# Nanobody mutations at the interface with an SRPBCC family protein

Target, an SRPBCC family protein from Pseudomonadota: MTTVNVSETVAASADDVWRIISDFGGVEPNEMIAGCTVDGEGVGAVRTITLNGGGEIIESLESHDNSAQVFSYAIINDCPLPVKNYLSTVKVSDDGNGGATVDWSSTFEAAGAPEDTVVDLIKGVYKGGIARVRSKLGL

Starting nanobody (VHH): QVQLQESGGGLVQAGGSLRLSCAASGSNARINRLTWYRQAPGKQREWVATMPTAILLLYASSVEGRFTLSRDNAKNTVYLQMNSLKPEDTAVYYCNLRQNGVDYWGQGTQVTVSS

Modelled complex:
């Protein structure tokens, strides 16, 4: 079992960061992502992320707590990323200085590439996601 | 139900080039993620490169900059372009594809690099 954790601060309130990052269907196109659709609301909602270059990642929302500012999601298909049994948790907290800390973590099994290569790939995905949050906030 | 066939191996001088192919066939076979491994005589199989998508490409450090992945979706085929070959690249090269929870393997293609 492999664990990844990325922790970064964002120069905005925890509530503002949470509003953006907790929007399960709010995945925007980028170099890797062609689009995202979501079916359902709240826990049990399923998002389909279509990838540039082919394939899709299908994820279910496993838990969501607005007061604790934490949610979790799992990959539920045989997706192109070299992972199996992927479960991720995103937590936002007040950093004590008017900003927010985003803790983005996961557990999975590396499959189809070495663990260290997959860890680096997943870390890049999380750092990119946090960069998107900053961009949406004008930071 | 998915079958993989490697081809394109052969004997080449050091510094030369080869292009390996991995063609996928069978019931609804689609290349989402394809992985190349290699195994030299008396050694354990080692990872060479992975193609999760046509634009996300992962390489072992020993081959990065010399080997290039590409794909032809119409032929359901992934290519491994191998340039600046070294004797250390001598191995049987295998491709692997995961589909519907099952890993599929080809039979391998021999690459021999002479000095």
């Amino acid at each position: 079992m492999t664990t990844v954790n990325v922790s970064e601060t964002v120069a905005a309130s925890a509530d503002d960061v949470w509003r953006i990052i907790s929007d399960f269907g709010g995945v925007e196109p980028n170099e890797m992502i062609a689009g995202c659709t979501v079916d359902g609301e709240g826990v049990g909602a399923v998002r389909t992320i279509t990838l540039n270059g082919g394939g899709e990642i299908i994820e279910s929302l496993e838990s969501h707590d607005n007061s604790a500012q934490v949610f979790s999601y799992a990959i539920i298909n045989d997706c192109p990323l070299p992972v199996k049994n992927y479960l991720s948790t995103v937590k936002v907290s007040d950093d004590g200085n008017g900003g927010a800390t985003v803790d983005w973590s996961s557990t999975f099994e590396a499959a189809g590439a070495p663990e260290d290569t997959v860890v680096d790939l997943i870390k890049g995905v999380y750092k990119g996601g946090i960069a998107r949050v900053r961009s949406k906030l004008g930071l | 139900q998915v079958q993989l066939q490697e081809s394109g191996g052969g004997l080449v001088q050091a510094g030369g080039s080869l292009r390996l192919s991995c063609a996928a066939s069978g019931s609804n076979a689609r290349i989402n993620r394809l992985t190349w491994y290699r195994q030299a005589p008396g050694k354990q199989r080692e990872w060479v490169a992975t193609m999760p998508t046509a634009i996300l490409l992962l390489y072992a450090s020993s081959v990065e900059g010399r080997f290039t992945l590409s794909r032809d979706n119409a032929k359901n085929t992934v290519y491994l372009q191998m340039n600046s070959l070294k004797p250390e690249d001598t191995a049987v090269y295998y491709c692997n594809l995961r589909q519907n929870g099952v890993d599929y393997w080809g039979q391998g293609t021999q690459v021999t690099v002479s000095s």

The site comprised target loops around M32, N52–G53, I76–K84 and A111–P114, together with strand residues L51 and G54 and helical residues T117 and L121. Numbering is sequential along each chain and follows no antibody scheme.

All structures and binding effects were computed from models of the interface, and none was measured. Each variant was made from the best design so far, termed the template, and compared with it. All mutations were in the nanobody.

## CDR1 and CDR2 at the target surface

The first variant was R33->H/T53->S. In CDR1, R33 had rested on target P80 and P82 and hydrogen-bonded to the target's L81 backbone, while T53 in CDR2 had lain against target L51 and G53. The predicted affinity of the pair fell far below that of the template. No reliable pose emerged, and the loss could not be assigned to either mutation.

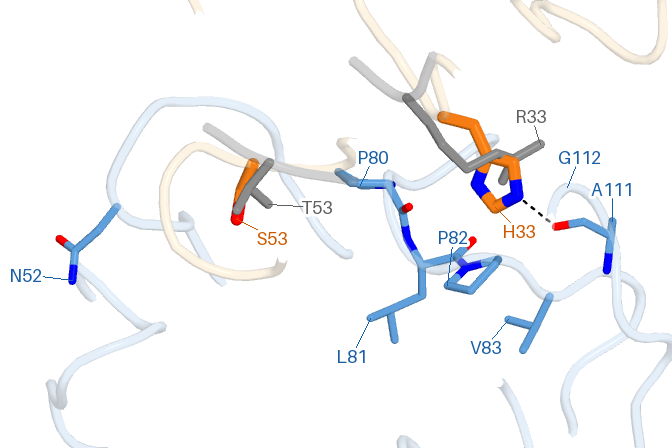
R33->H/T53->S near target N52 and P80–P82, with old side chains in gray, new ones in orange and target residues in blue. Throughout, dashed lines are the polar contacts of just the one model drawn; the text follows the consensus of the predictions, so the two can differ.

T53->N changed only the threonine beside target L51 and G53. The prediction counted it a gain for binding, and it became the template. N53 lay against target G53 and G54 and hydrogen-bonded to the G54 backbone, while binder I55 also reached target G53. Glycines leave their backbone accessible to an amide side chain, which probably helped offset the loss of binder R33's contact with target P80 and binder R98's salt bridge to target D78.

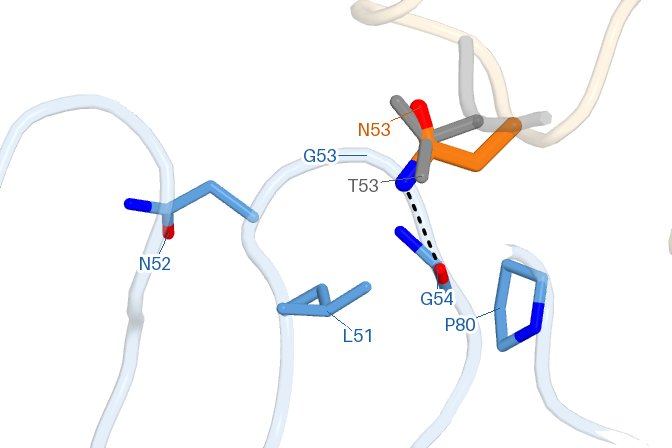
T53->N beside target L51, G53 and G54.

N53->K then replaced the asparagine bonded to target G54. In the calculations, this appeared to compromise binding severely. The complex could not be modelled with confidence; a long, charged side chain may have been a poor match for this close approach to the backbone.

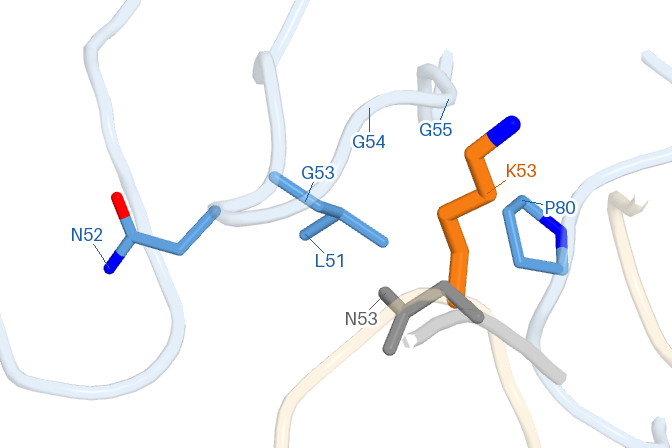
N53->K near target L51–G55 and P80.

L58->V shortened a CDR2 residue that had leaned on target T117. Its computed affinity trailed the template's by a wide margin. No dependable binding geometry was found, possibly because the shorter, β-branched valine could not reach the helix as leucine had.

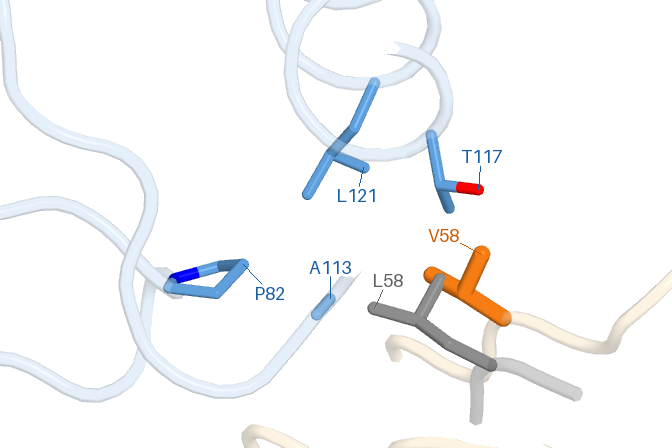
L58->V near target A113, T117 and L121.

N32->H altered a CDR1 residue that had only grazed target D78. It was judged a loss for predicted binding. H32 made no persistent contact with the target, although so marginal a change at the interface did little to explain the result.

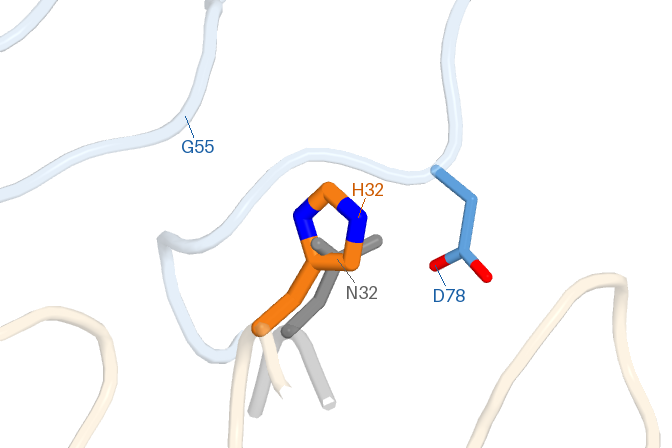
N32->H near target G55 and D78.

P52->K replaced the CDR2 proline that had sat against target P80. According to the model, binding suffered greatly. The variant had no well-defined pose, and lysine was probably too long and polar for this nonpolar contact.

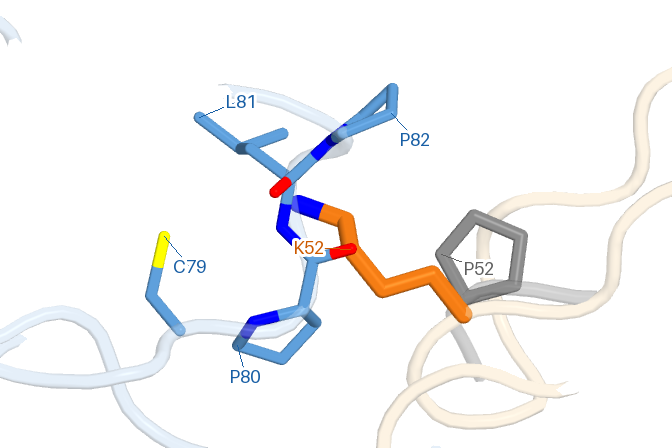
P52->K, laid onto the earlier design's pose, beside target C79–P82.

## CDR3 and the surrounding contacts

G101->Y added a side chain in CDR3, where glycine had engaged target D78 only by a backbone hydrogen bond. The predicted affinity far exceeded that of the template, and the mutation was carried forward. Y101 kept that bond, added one to the D78 backbone and lay across target N77 and D78. Binder R98 also settled against D78, regained its salt bridge and was no longer close to the like-charged target K84. The tyrosine probably both covered more of the loop and helped organize CDR3 around the aspartate.

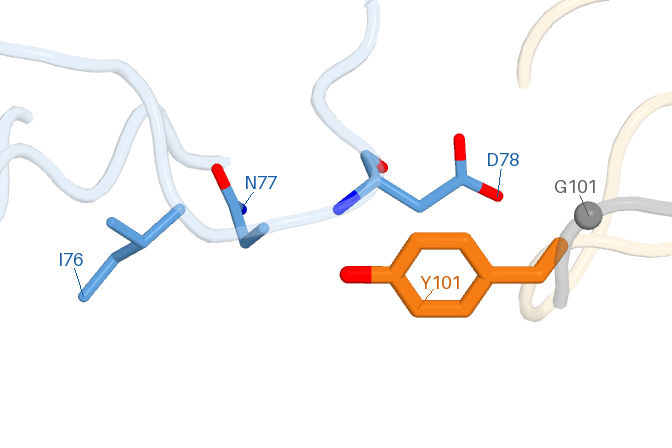
G101->Y beside target I76, N77 and D78.

T35->A/L56->F combined changes at CDR1 T35, which in this template only brushed target G112, and CDR2 L56, which rested on target L121. The pair rated as a large loss for modelled binding. A35 still brushed G112 and F56 still met L121. Elsewhere, binder W47 and N100 gained hydrogen bonds to target G112 and D78, respectively, but binder R98 again approached target K84. Charge repulsion or the bulk of the ring may have contributed, though the contacts gave no clear explanation and the mutations were not separated.

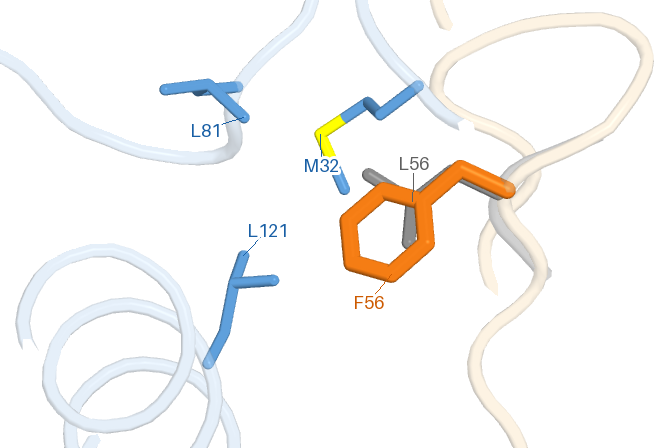
L56->F near target M32, L81 and L121.

R33->I removed the arginine that bonded to the target's L81 backbone and contacted target P82. In the models, it appeared to weaken binding. I33 retained the P82 contact but could not donate a side-chain hydrogen bond. Binder R98 bonded instead to the target backbone at C79 and L81, and binder N32 to that at D78, evidently without making up for the arginine.

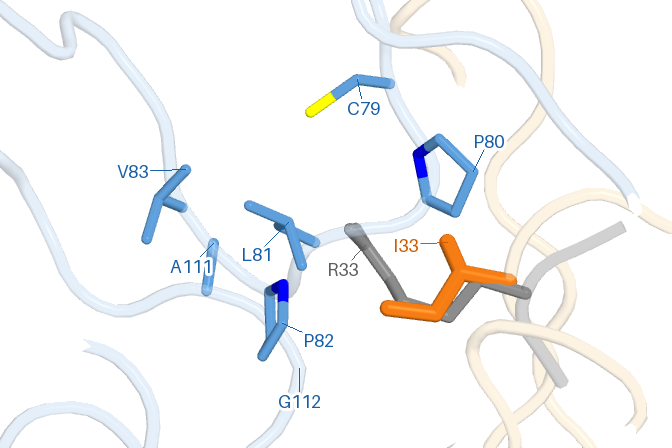
R33->I beside target C79–V83, A111 and G112.

R33->K kept a positive charge at the same position facing target L81 and P82. The computed affinity was lower than the template's. K33 shifted to target C79 and P80, bonding to the C79 backbone and forming a salt bridge with target D78. Binder R98 no longer lay against D78, and binder Y101 lost target N77. Charge alone therefore seemed insufficient: neither lysine nor isoleucine reproduced arginine's combined hold on L81 and P82.

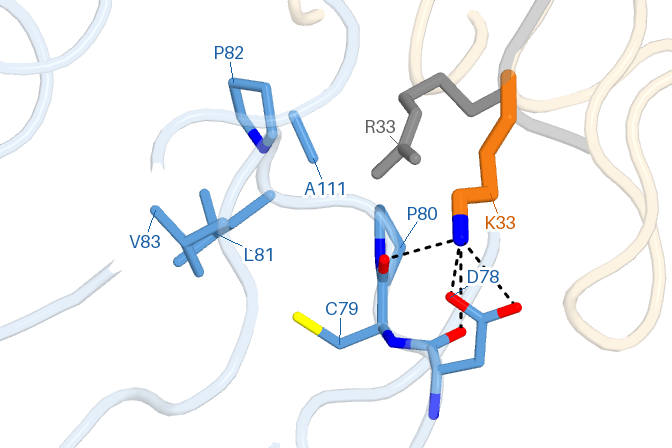
R33->K beside target D78–V83.

## CDR2 and the flanking loops

P52->Y put an aromatic residue in place of the proline touching target P80. The prediction marked it as a major setback for binding. No trustworthy pose was obtained which, as with lysine, suggested little room for a large side chain.

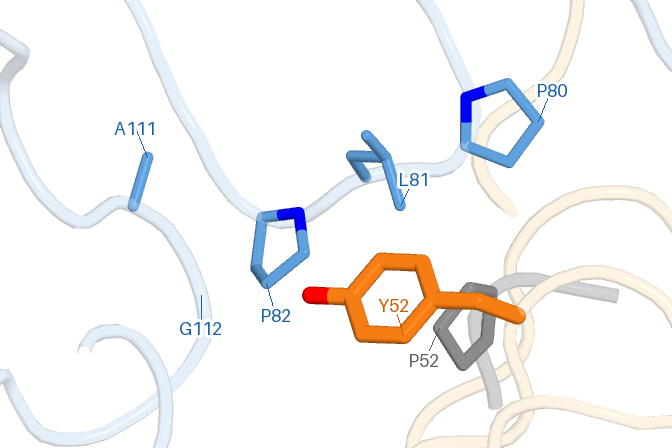
P52->Y near target P80–P82, A111 and G112.

A54->S added a hydroxyl to the CDR2 alanine that touched target G53 and shared a backbone–backbone hydrogen bond with it. In the calculations, it appeared roughly neutral for binding, and the template was retained. S54 kept that bond and exchanged the packing contact for another hydrogen bond to the G53 backbone. This was plausibly an even trade, since a hydroxyl must give up water to bond with a partner.

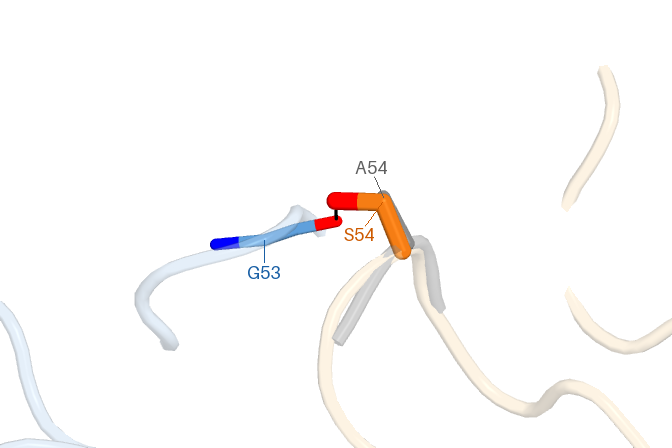
A54->S beside target G53.

L58->G/Y101->K changed both the leucine on target T117 and the tyrosine on target N77 and D78. The predicted affinity was far below that of the template. The placement of the nanobody became uncertain. Glycine removed a side chain and lysine removed a ring, so either or both could have been responsible.

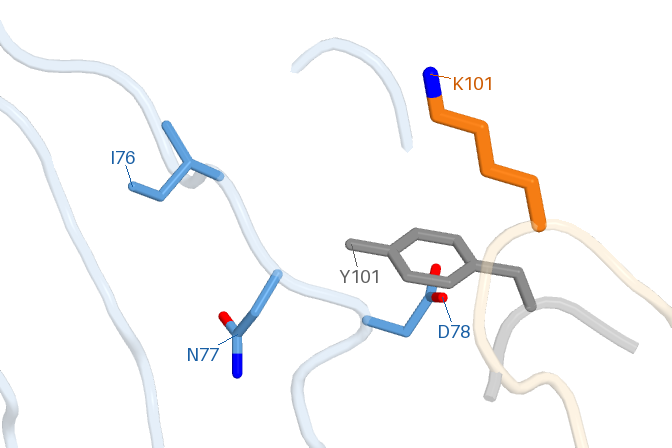
Y101->K near target I76, N77 and D78.

L56->T replaced the leucine resting on target L121. It counted as a heavy loss for computed binding. T56 made only glancing contact with target M32 and L121, suggesting that it was too short and polar for this hydrophobic patch.

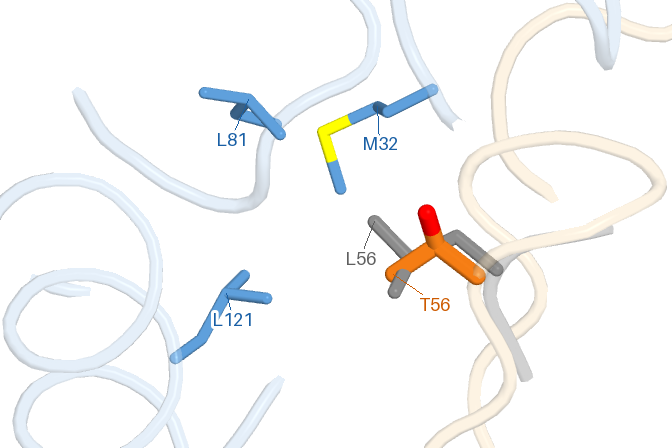
L56->T near target M32, L81 and L121.

N28->G/P52->V altered a CDR1 asparagine with no lasting target contact and the proline against target P80. According to the model, the pair improved binding, and it became the template. G28 likewise stayed clear of the target, whereas V52 contacted both target P80 and L81, and binder I55 and L56 gained contact with target M32. A compact, branched hydrophobe may have seated CDR2 more fully, but an effect of glycine on CDR1 shape could not be excluded.

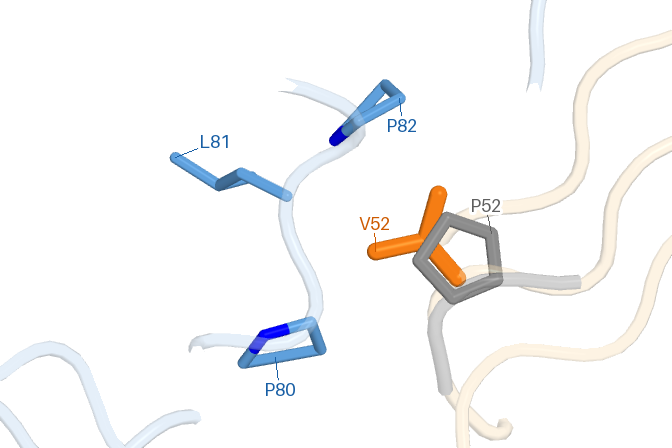
P52->V beside target P80, L81 and P82.

V52->T/N53->Y changed the valine on target P80 and L81 and the asparagine bonded to target G54. The modelled affinity fell well short of the template's, by a large margin. T52 retained only P80, and Y53 spread over target G53–G55 and P80 without the G54 hydrogen bond. Binder A54 lost its bond and contact with target G53, and binder L56 lost target M32. The ring may have displaced CDR2, although the polar threonine could also have contributed.

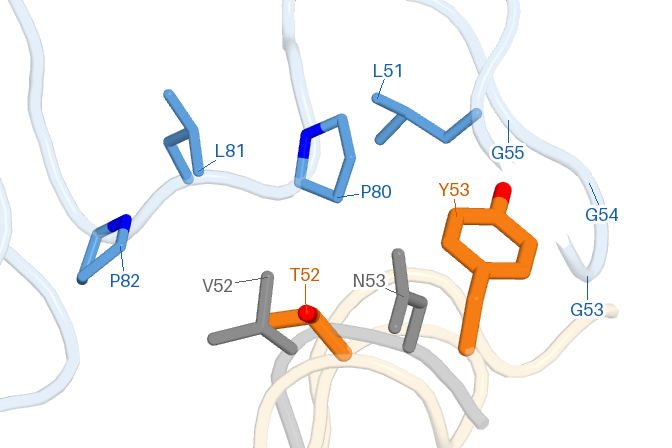
V52->T/N53->Y near target L51, G53–G55 and P80–P82.

## The assembled interface

The best design carried N28->G/P52->V/T53->N/G101->Y. Its interface was modelled with confidence, and its predicted binding was far better than that of the starting nanobody.

Final nanobody: QVQLQESGGGLVQAGGSLRLSCAASGSGARINRLTWYRQAPGKQREWVATMVNAILLLYASSVEGRFTLSRDNAKNTVYLQMNSLKPEDTAVYYCNLRQNYVDYWGQGTQVTVSS

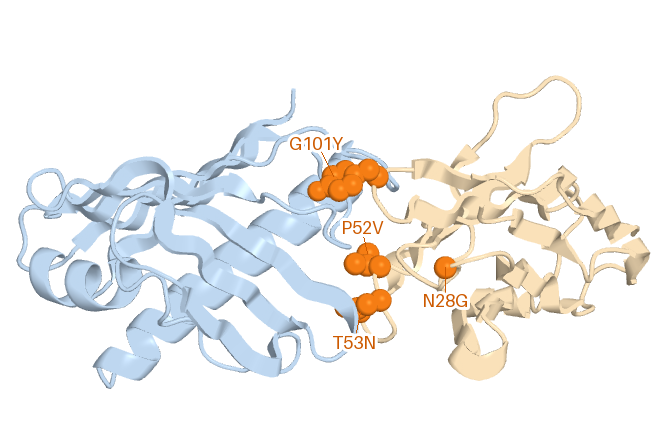
The whole final complex, with the target in pale blue, the nanobody in pale orange and side chains that differ from the start as orange spheres.

The predictions favored a firm hold on the target's N77–P82 loop: tyrosine at binder position 101 across N77 and D78, and arginine at 33 against L81 and P82. Binder R98 supplied a salt bridge to target D78, although it again lay near target K84 in the final model.

In CDR2, they favored a compact nonpolar residue at 52 (valine, adopted alongside G28), asparagine at 53 for the target's G54 backbone, and alanine or serine at 54. Leucines were preferred at 56, facing target M32 and L121, and at 58, facing target T117. Binder T35, W47 and T50 engaged target G112–P114, and binder I55 and R71 met target G53, but none of these was tested alone.

The changes to avoid, by these predictions, were large side chains at binder position 52, lysine at 53, shorter residues at 56 or 58, histidine at 32, and isoleucine or lysine at 33. Additional contacts were not enough when they came at the cost of the backbone hydrogen bonds and hydrophobic fit already in place.